# Design review: a nanobody against an Actinomycetes monooxygenase family protein

The target was an antibiotic biosynthesis monooxygenase family protein from Actinomycetes.

Target sequence: MRRRVVDEEEMPVVVFVNKLILTGSPEELEAAYAEVAEFMLTQPGLVRFQFVRSLEHPEVYFNIAEWEDKESLDRSLADPEFHARVSRVFPLIKGDPHVTTVIQRGAPAQV

Starting nanobody sequence: EVQLVESGGGVVQPGGSLRLSCVASRISIEDIDIAWYRQTPGNQRDWLATIMNNGITVYADSVKGRFTVSRDNAKNTVYLQMNSLRPEDTALYYCRDFWYSYWGQGTLVTVSS

In silico complex, binder last:
């Protein structure tokens, strides 16, 4: 009887992308967001994030956060500390969050 | 446009119970995370609880053990069951999509003898 080989798959990286349209003060948003980021930086599975602001449309921000897998993202989003901190952000913005997978990844070739 | 409408507020005595409803339209509650907040005059809105689209529930320490969030998918409704109510629970209560900044009118809960 042929033994079945169990494939070990790396869990796919996920990228959380949230478009935030400012409805309040940018200074208040950036300060409140820093408190959320402080929590997220302690979370197992966060690879990196960028909180960025549109140059052409200064009312538009994005959070772009890479996580090792969906489970680590979901665990962090279910943490009461996340909910408490982010509740100071959400009154200041209109959000449009997306959990995404990486379709292409690249960097310039090195000689 | 997604709408979430709060109802079920009223006057109750200390130690009493009340169930608030949050009825969604134009979206299934299984596709969004829904959070409950409350506000007293002159203060910011306080986060109380969230039911996430996957069914996980999260509570603020101030209400854990007394308040329970649940949902009825057939009625497209989220509930906030409030037990052992105290005078300090008197507030205007809101539900909203956790990720969206829209606020409804709220439903008033008054706890007094």
């Amino acid at each position: 009887m042929r033994r079945r080989v169990v494939d070990e798959e790396e869990m796919p990286v996920v990228v959380f992308v949230n478009k935030l349209i400012l409805t309040g003060s940018p200074e208040e948003l950036e300060a409140a967001y820093a408190e959320v980021a402080e929590f997220m930086l302690t979370q197992p599975g966060l690879v990196r994030f960028q909180f960025v602001r549109s140059l052409e449309h200064p009312e538009v921000y994005f959070n772009i956060a890479e996580w090792e897998d969906k489970e680590s993202l979901d665990r962090s989003l279910a943490d009461p500390e996340f909910h408490a901190r982010v509740s100071r952000v959400f009154p200041l913005i209109k959000g449009d969050p997306h959990v995404t997978t990486v379709i292409q990844r690249g960097a310039p070739a090195q000689v | 446009e997604v709408q979430l409408v709060e109802s079920g507020g009223g006057v109750v005595q200390p130690g009493g119970s009340l169930r608030l409803s949050c009825v969604a339209s134009r979206i299934s509650i299984e596709d969004i995370d829904i959070a409950w907040y409350r506000q007293t005059p002159g203060n910011q809105r306080d986060w109380l609880a969230t039911i996430m689209n996957n069914g996980i529930t999260v509570y603020a320490d101030s209400v854990k053990g007394r308040f329970t969030v649940s949902r009825d998918n057939a009625k497209n409704t989220v509930y906030l069951q409030m037990n052992s109510l105290r005078p300090e629970d008197t507030a205007l209560y809101y539900c909203r999509d956790f990720w969206y900044s829209y606020w409804g009118q709220g439903t008033l809960v008054t706890v007094s003898s």

All structures and binding outcomes here were predicted by computation, and none was measured in an assay.

## 1. Position 56

The first mutant changed I to T at position 56, in the binder's CDR2, where the isoleucine only grazed target A78. In the prediction, it looked like an improvement on the starting nanobody and became the template, the best design so far and the basis for further replacements.

T56 made no lasting target contact, but binder Y37 gained a hydrogen bond and packing with target S87. A small polar side chain may have suited this peripheral site better than an underused hydrophobic one.

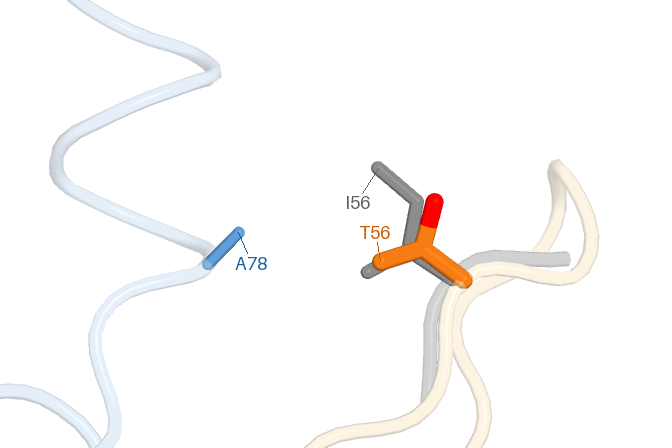
I to T at position 56 near target A78, with the old side chain gray, the new one orange and target residues blue. Only one of the repeated predictions is pictured each time, with dashes for its possible hydrogen bonds; the description keeps to bonds found in a majority of the models.

## 2. Position 98

The replacement was F to W at position 98, in CDR3, where the phenylalanine rested against target H83, V86 and F90. Predicted binding was far worse than that of the template, which was kept.

No reliable pose emerged, so the new contacts were unknown. The larger indole probably could not fit against this helical surface.

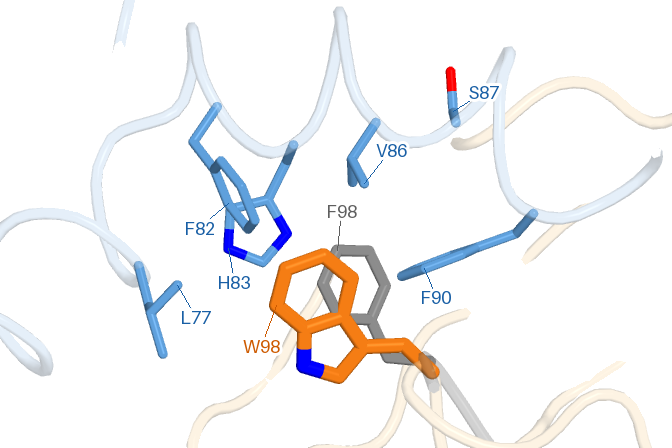
F to W at position 98, with target F82, H83, V86 and F90.

## 3. Position 102

This mutant changed Y to D at position 102, a CDR3 site with no stable target contact. From what the model said, it likely had little effect on binding, and it was not retained.

D102 formed a salt bridge with target K94 and binder Y100 reached target G95, while binder Y37 lost its hold on target S87. The gains and losses may have cancelled.

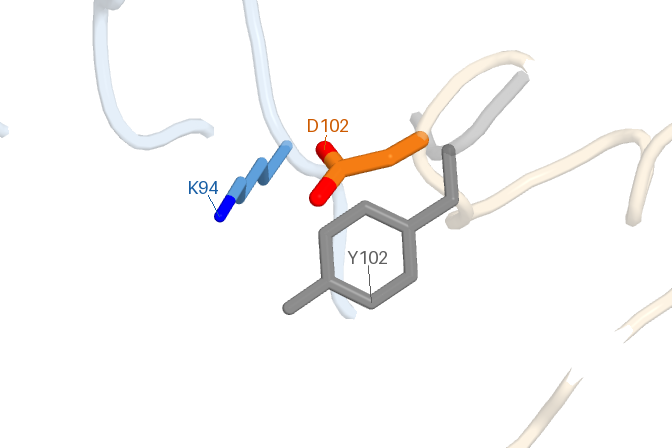
Y to D at position 102, with target K94.

## 4. Position 32

In CDR1, I to L at position 32 altered a residue that had no steady contact with the target. The replacement was predicted to weaken binding, and the template stood.

L32 made no steady contact either, yet binder Y37 separated from target S87, and binder M52 from target A78. Moving the side chain's branch point may have shifted neighboring loops.

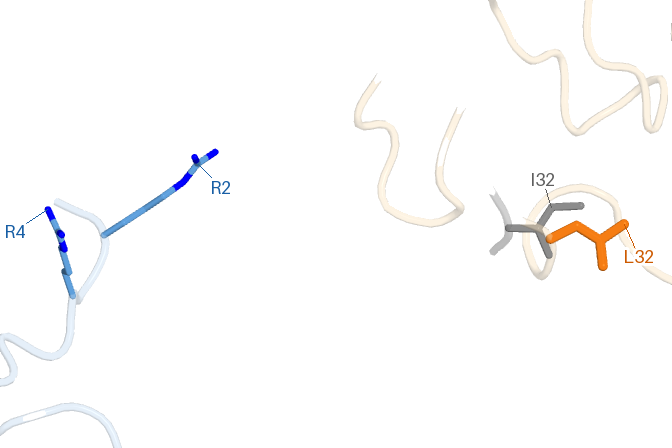
I to L at position 32, with target R2 and R4.

## 5. Position 52

The replacement M to L at position 52 removed a CDR2 methionine that lay against target L77 and A78. As modelled, the mutant looked like a step backward and was set aside.

L52 touched only A78. The shorter, branched leucine presumably followed this surface less well than flexible methionine.

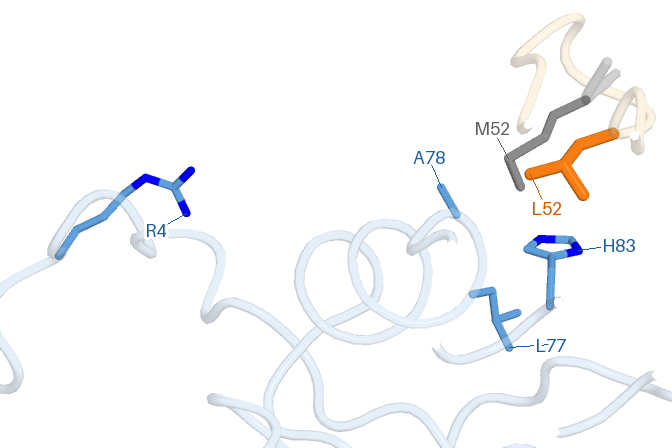
M to L at position 52, with target L77, A78 and H83.

## 6. Position 100

In CDR3, Y to G at position 100 removed a ring that leaned on target K94. Computed binding was on par with that of the template, so the tyrosine stayed.

G100 had no lasting contact, and binder Y37 lost its contacts with target S87. Packing against K94 apparently contributed little in this template.

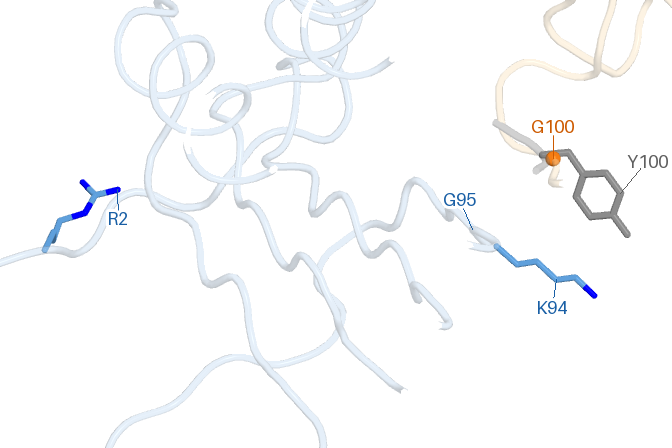
Y to G at position 100, with target K94 and G95.

## 7. Position 99

This mutant changed W to D at position 99, where the CDR3 tryptophan sat among target F16, F82, F90 and P97. According to the model, it likely diminished binding greatly, and it was dropped.

The complex could not be placed with confidence. A short, charged aspartate would leave this hydrophobic cluster unfilled and be costly to bury there, a plausible cause of the loss.

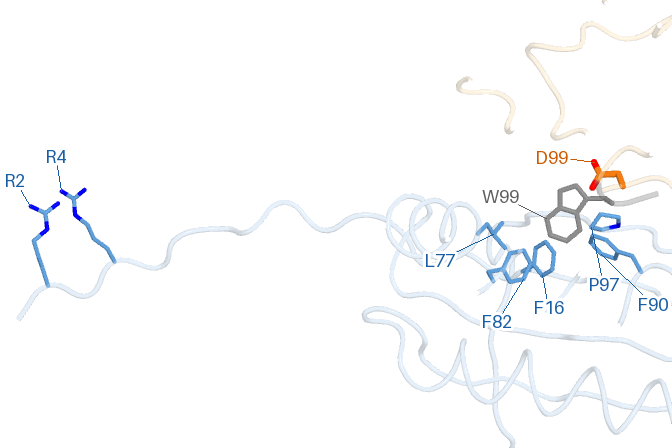
W to D at position 99, with target F16, F82, F90 and P97.

## 8. Position 96

At the base of CDR3, R to M at position 96 exchanged an arginine that just brushed target F90. With this replacement, binding was predicted to improve greatly, and the mutant became the template.

M96 packed against F90. Binder Q44 gained a hydrogen bond to target R88, and binder Y100 settled on target D96 and P97, although binder Y37 lost its hydrogen bond to target S87. An uncharged, hydrophobic side chain beside the F90 ring probably let the wider interface seat better.

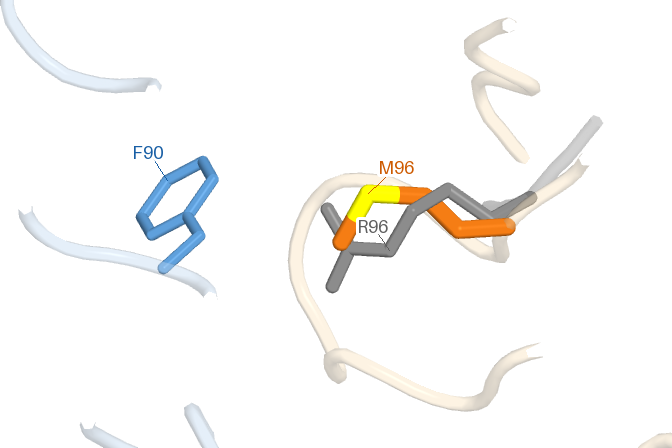
R to M at position 96, with target F90.

## 9. Position 52

The replacement was M to W at position 52, whose methionine now touched target A78 alone. Frankly, the prediction made this mutant look like a large step backward, and M52 stayed.

W52 reached target L77, A78 and H83, but the hydrogen bond from binder Q44 to target R88 disappeared. Despite touching more residues, the rigid ring may have pushed the binder out of its preferred position.

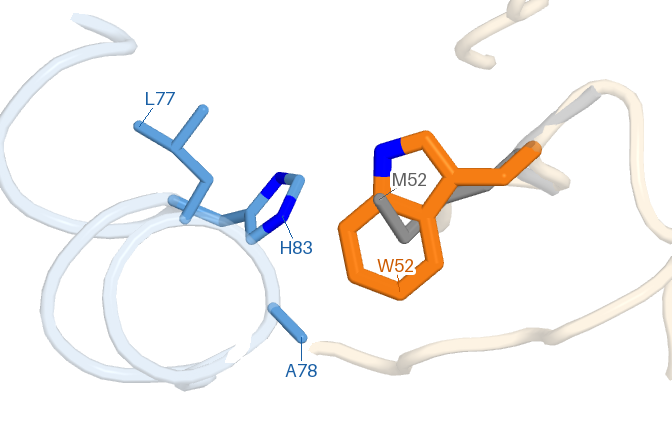
M to W at position 52, with target L77, A78 and H83.

## 10. Positions 32 and 101

This mutant combined I to L at position 32 with S to N at position 101. I32 had no stable contact. S101, in CDR3, hydrogen-bonded to the backbone of target F90 and I93, and met target K94 through packing and a backbone hydrogen bond. Predicted binding was better than that of the template, and both replacements were carried forward.

L32 remained without a steady contact. N101 packed against F90, I93 and K94, kept the backbone bond to K94, and hydrogen-bonded to the backbone of target G95. The longer amide may have matched this strand better. However, N101 was never tested alone, and L32 alone had hurt an earlier template, so the gain could be assigned only to the pair.

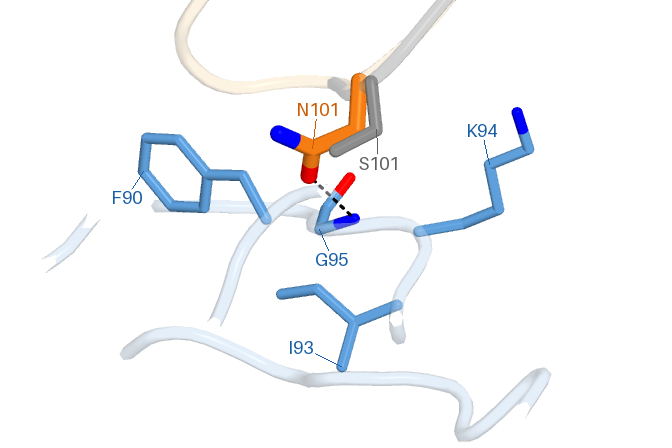
S to N at position 101, with target F90, I93, K94 and G95.

## 11. Positions 58 and 102

Here V to Y at position 58 came with Y to Q at position 102. V58, in CDR2, rested on target P80 and H83, while Y102 skimmed target K94. From what the model said, the pair likely diminished binding sharply, and neither was kept.

There was no trustworthy pose to inspect. A tyrosine at 58 might have crowded the target helix, but either replacement could have been responsible.

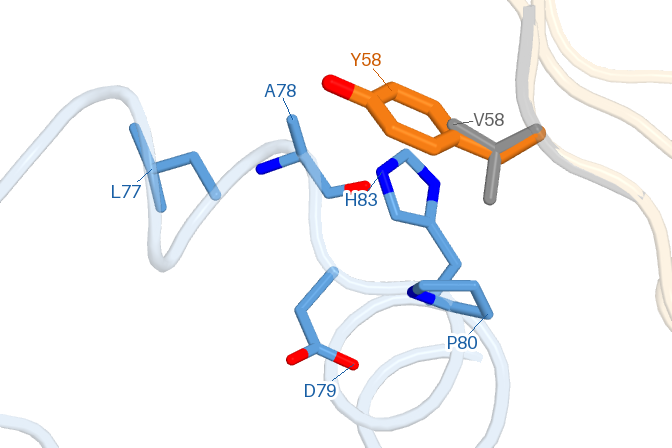
V to Y at position 58, laid onto the template's pose, with target A78, D79, P80 and H83.

## 12. Position 58

The replacement V to A at position 58 shortened the side chain lying on target P80 and H83. Once it was introduced, binding was expected to weaken greatly, so the template was unchanged.

A58 still touched both residues, but binder framework residues Q44 and R45 lost their contacts with target R88. Valine's extra bulk may have propped the binder at an angle that let the framework reach R88.

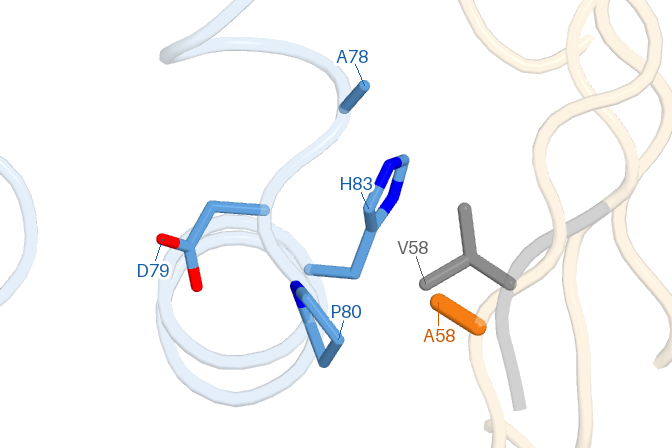
V to A at position 58, with target A78, D79, P80 and H83.

## 13. Position 96

With M to R at position 96, the original arginine returned in place of the methionine resting on target F90. The modelled mutant looked like a large step backward, and M96 was retained.

R96 also packed against F90, but binder Q44 and R45 let go of target R88. In agreement with mutant 8, this suggested that the site needed a nonpolar side chain, and that contact alone was insufficient.

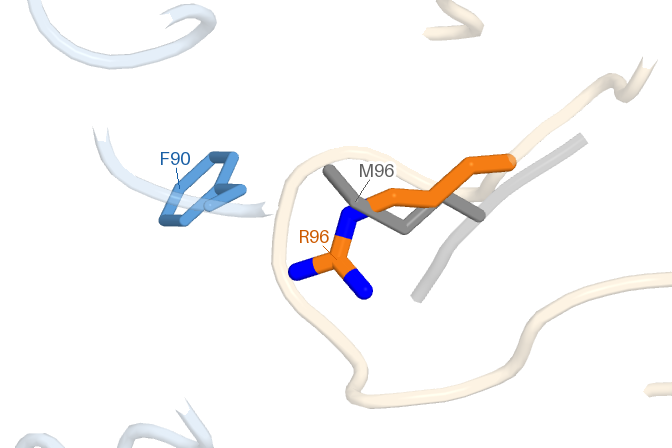
M to R at position 96, with target F90.

## 14. Position 102

This mutant changed Y to V at position 102, where the tyrosine made only glancing contact with target K94. Computed binding was far worse than that of the template, which stayed in place.

V102 had no steady contact. Binder N101 gained a hydrogen bond to the backbone of target I93, while binder Q44 and R45 lost target R88. The contacts at 102 did not explain so large a drop, though a beta-branched residue may have reshaped CDR3.

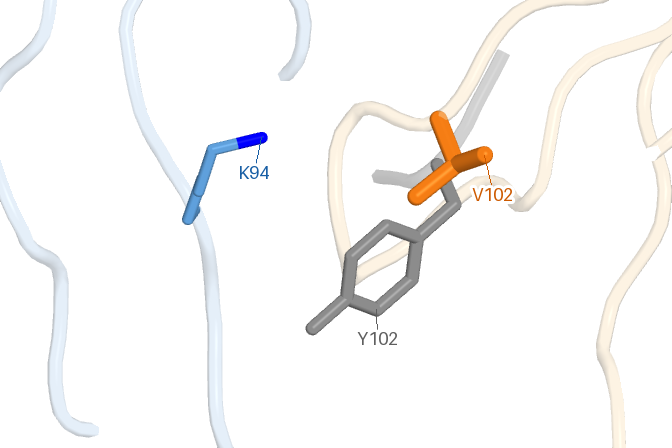
Y to V at position 102, with target K94.

## 15. Positions 98 and 100

The replacements were F to L at position 98 and Y to F at position 100. F98 covered target F82, H83, V86 and F90, and Y100 lay on target D96 and P97. The model indicated that they likely diminished binding greatly, and both were discarded.

L98 retained only F90, F100 merely grazed target K94, and binder Q44 and R45 parted from target R88. Losing either the ring at 98 or the hydroxyl at 100 could have loosened the loop, and this mutant could not separate the two.

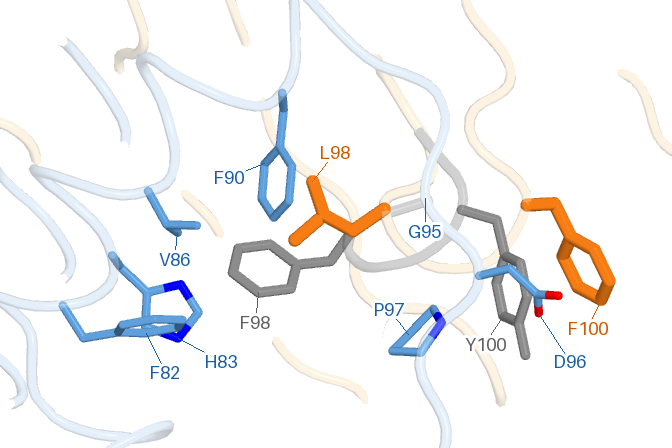
F to L at position 98 and Y to F at position 100, with target F82, H83, V86, F90, D96 and P97.

## 16. Positions 50 and 102

This mutant paired T to V at position 50 with Y to R at position 102. T50, in CDR2, packed against and hydrogen-bonded to target H83, while Y102 lightly touched target K94. With both introduced, binding was predicted to weaken, and the template was kept.

The binder adopted a different pose, with V50 on target F90 and R102 lacking a stable partner. Valine had no hydroxyl to offer H83, and arginine may have been repelled by K94, so either could have prompted the move.

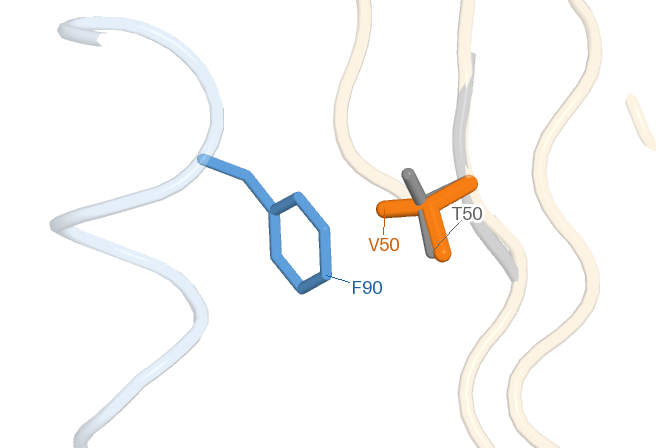
T to V at position 50, with the template laid onto the new pose beside target F90.

## 17. Positions 58 and 100

Here V to I at position 58 accompanied Y to G at position 100. V58 contacted target P80 and H83, and Y100 contacted target D96 and P97. In the prediction, the mutant looked like a major step backward and was not adopted.

I58 added target A78 to its contacts, while G100 only brushed target F90, I93 and K94. Binder W47 reached P80, and binder W99 formed a backbone-to-backbone hydrogen bond with target G95. However, target R88 lost its packing with binder Q44, its backbone bond with R45 and its salt bridge with D46. Glycine had been tolerated before Y100 engaged D96 and P97 and may have cost more here, but isoleucine's added bulk could also have contributed.

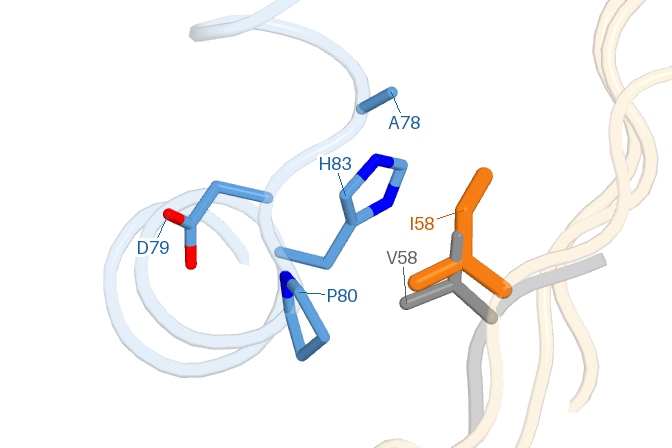
V to I at position 58, with target A78, D79, P80 and H83.

## 18. Position 100

The replacement Y to R at position 100 exchanged the ring lying on target D96 and P97 for a positively charged chain. Predicted binding was far worse than that of the template, so Y100 remained.

R100 only skimmed target K94, G95 and P97 and formed no salt bridge with D96. Binder Q44 and R45 again lost target R88. A flat ring probably suited the proline better, and nearby K94 may have disfavored another positive charge.

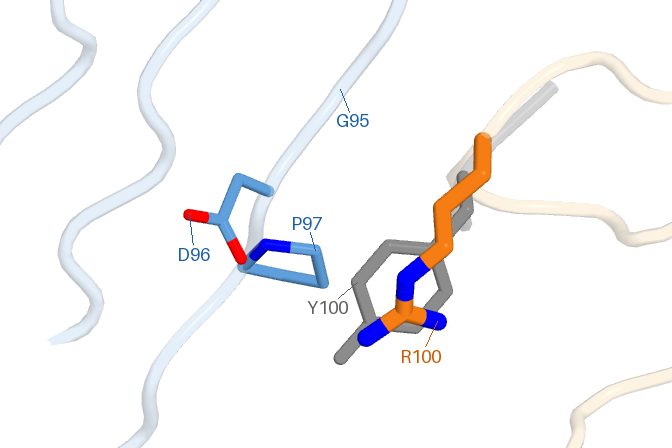
Y to R at position 100, with target G95, D96 and P97.

## The final design

The best design was mutant 10, carrying I to L at position 32, I to T at position 56, R to M at position 96 and S to N at position 101. It was predicted to bind far better than the starting nanobody, with a confidently modelled interface.

Final sequence: EVQLVESGGGVVQPGGSLRLSCVASRISIEDLDIAWYRQTPGNQRDWLATIMNNGTTVYADSVKGRFTVSRDNAKNTVYLQMNSLRPEDTALYYCMDFWYNYWGQGTLVTVSS

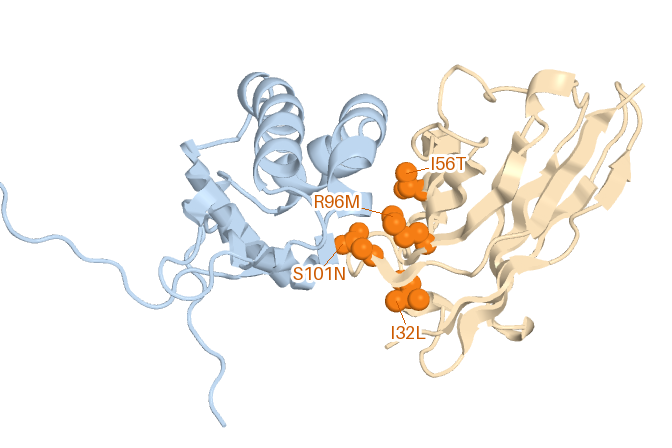
The final complex, with the target pale blue, the binder pale orange and the side chains that differ from the start as orange spheres.

## What this target wanted from a binder

The predictions favored a hydrophobic CDR3 core around target F90: uncharged methionine at binder position 96, phenylalanine at 98, and tryptophan at 99, which also reached target F16, L77, F82 and P97. Along the target strand from I93 to P97, they favored tyrosine at 100 and asparagine at 101, the latter tested only alongside L32.

Around target A78, P80 and H83, the preferred binder residues were flexible M52, compact V58 and T50 with its hydrogen-bonding hydroxyl, although T50 was never varied alone. Threonine was preferred to isoleucine at peripheral position 56. The binder's framework also took part, with W47 on target H83, A84 and S87, Y37 on target S87, W103 on target P91, and Q44, R45 and D46 around target R88. These framework residues were never replaced, but lost R88 contacts accompanied many of the large predicted losses.

The predictions argued against arginine at 96 or 100, aspartate at 99, tryptophan at 52 or 98, leucine at 52, alanine at 58 and valine at 102. They favored keeping the whole interface seated over adding local contacts, since neither a new salt bridge at 102 nor broader packing at 52 improved modelled binding.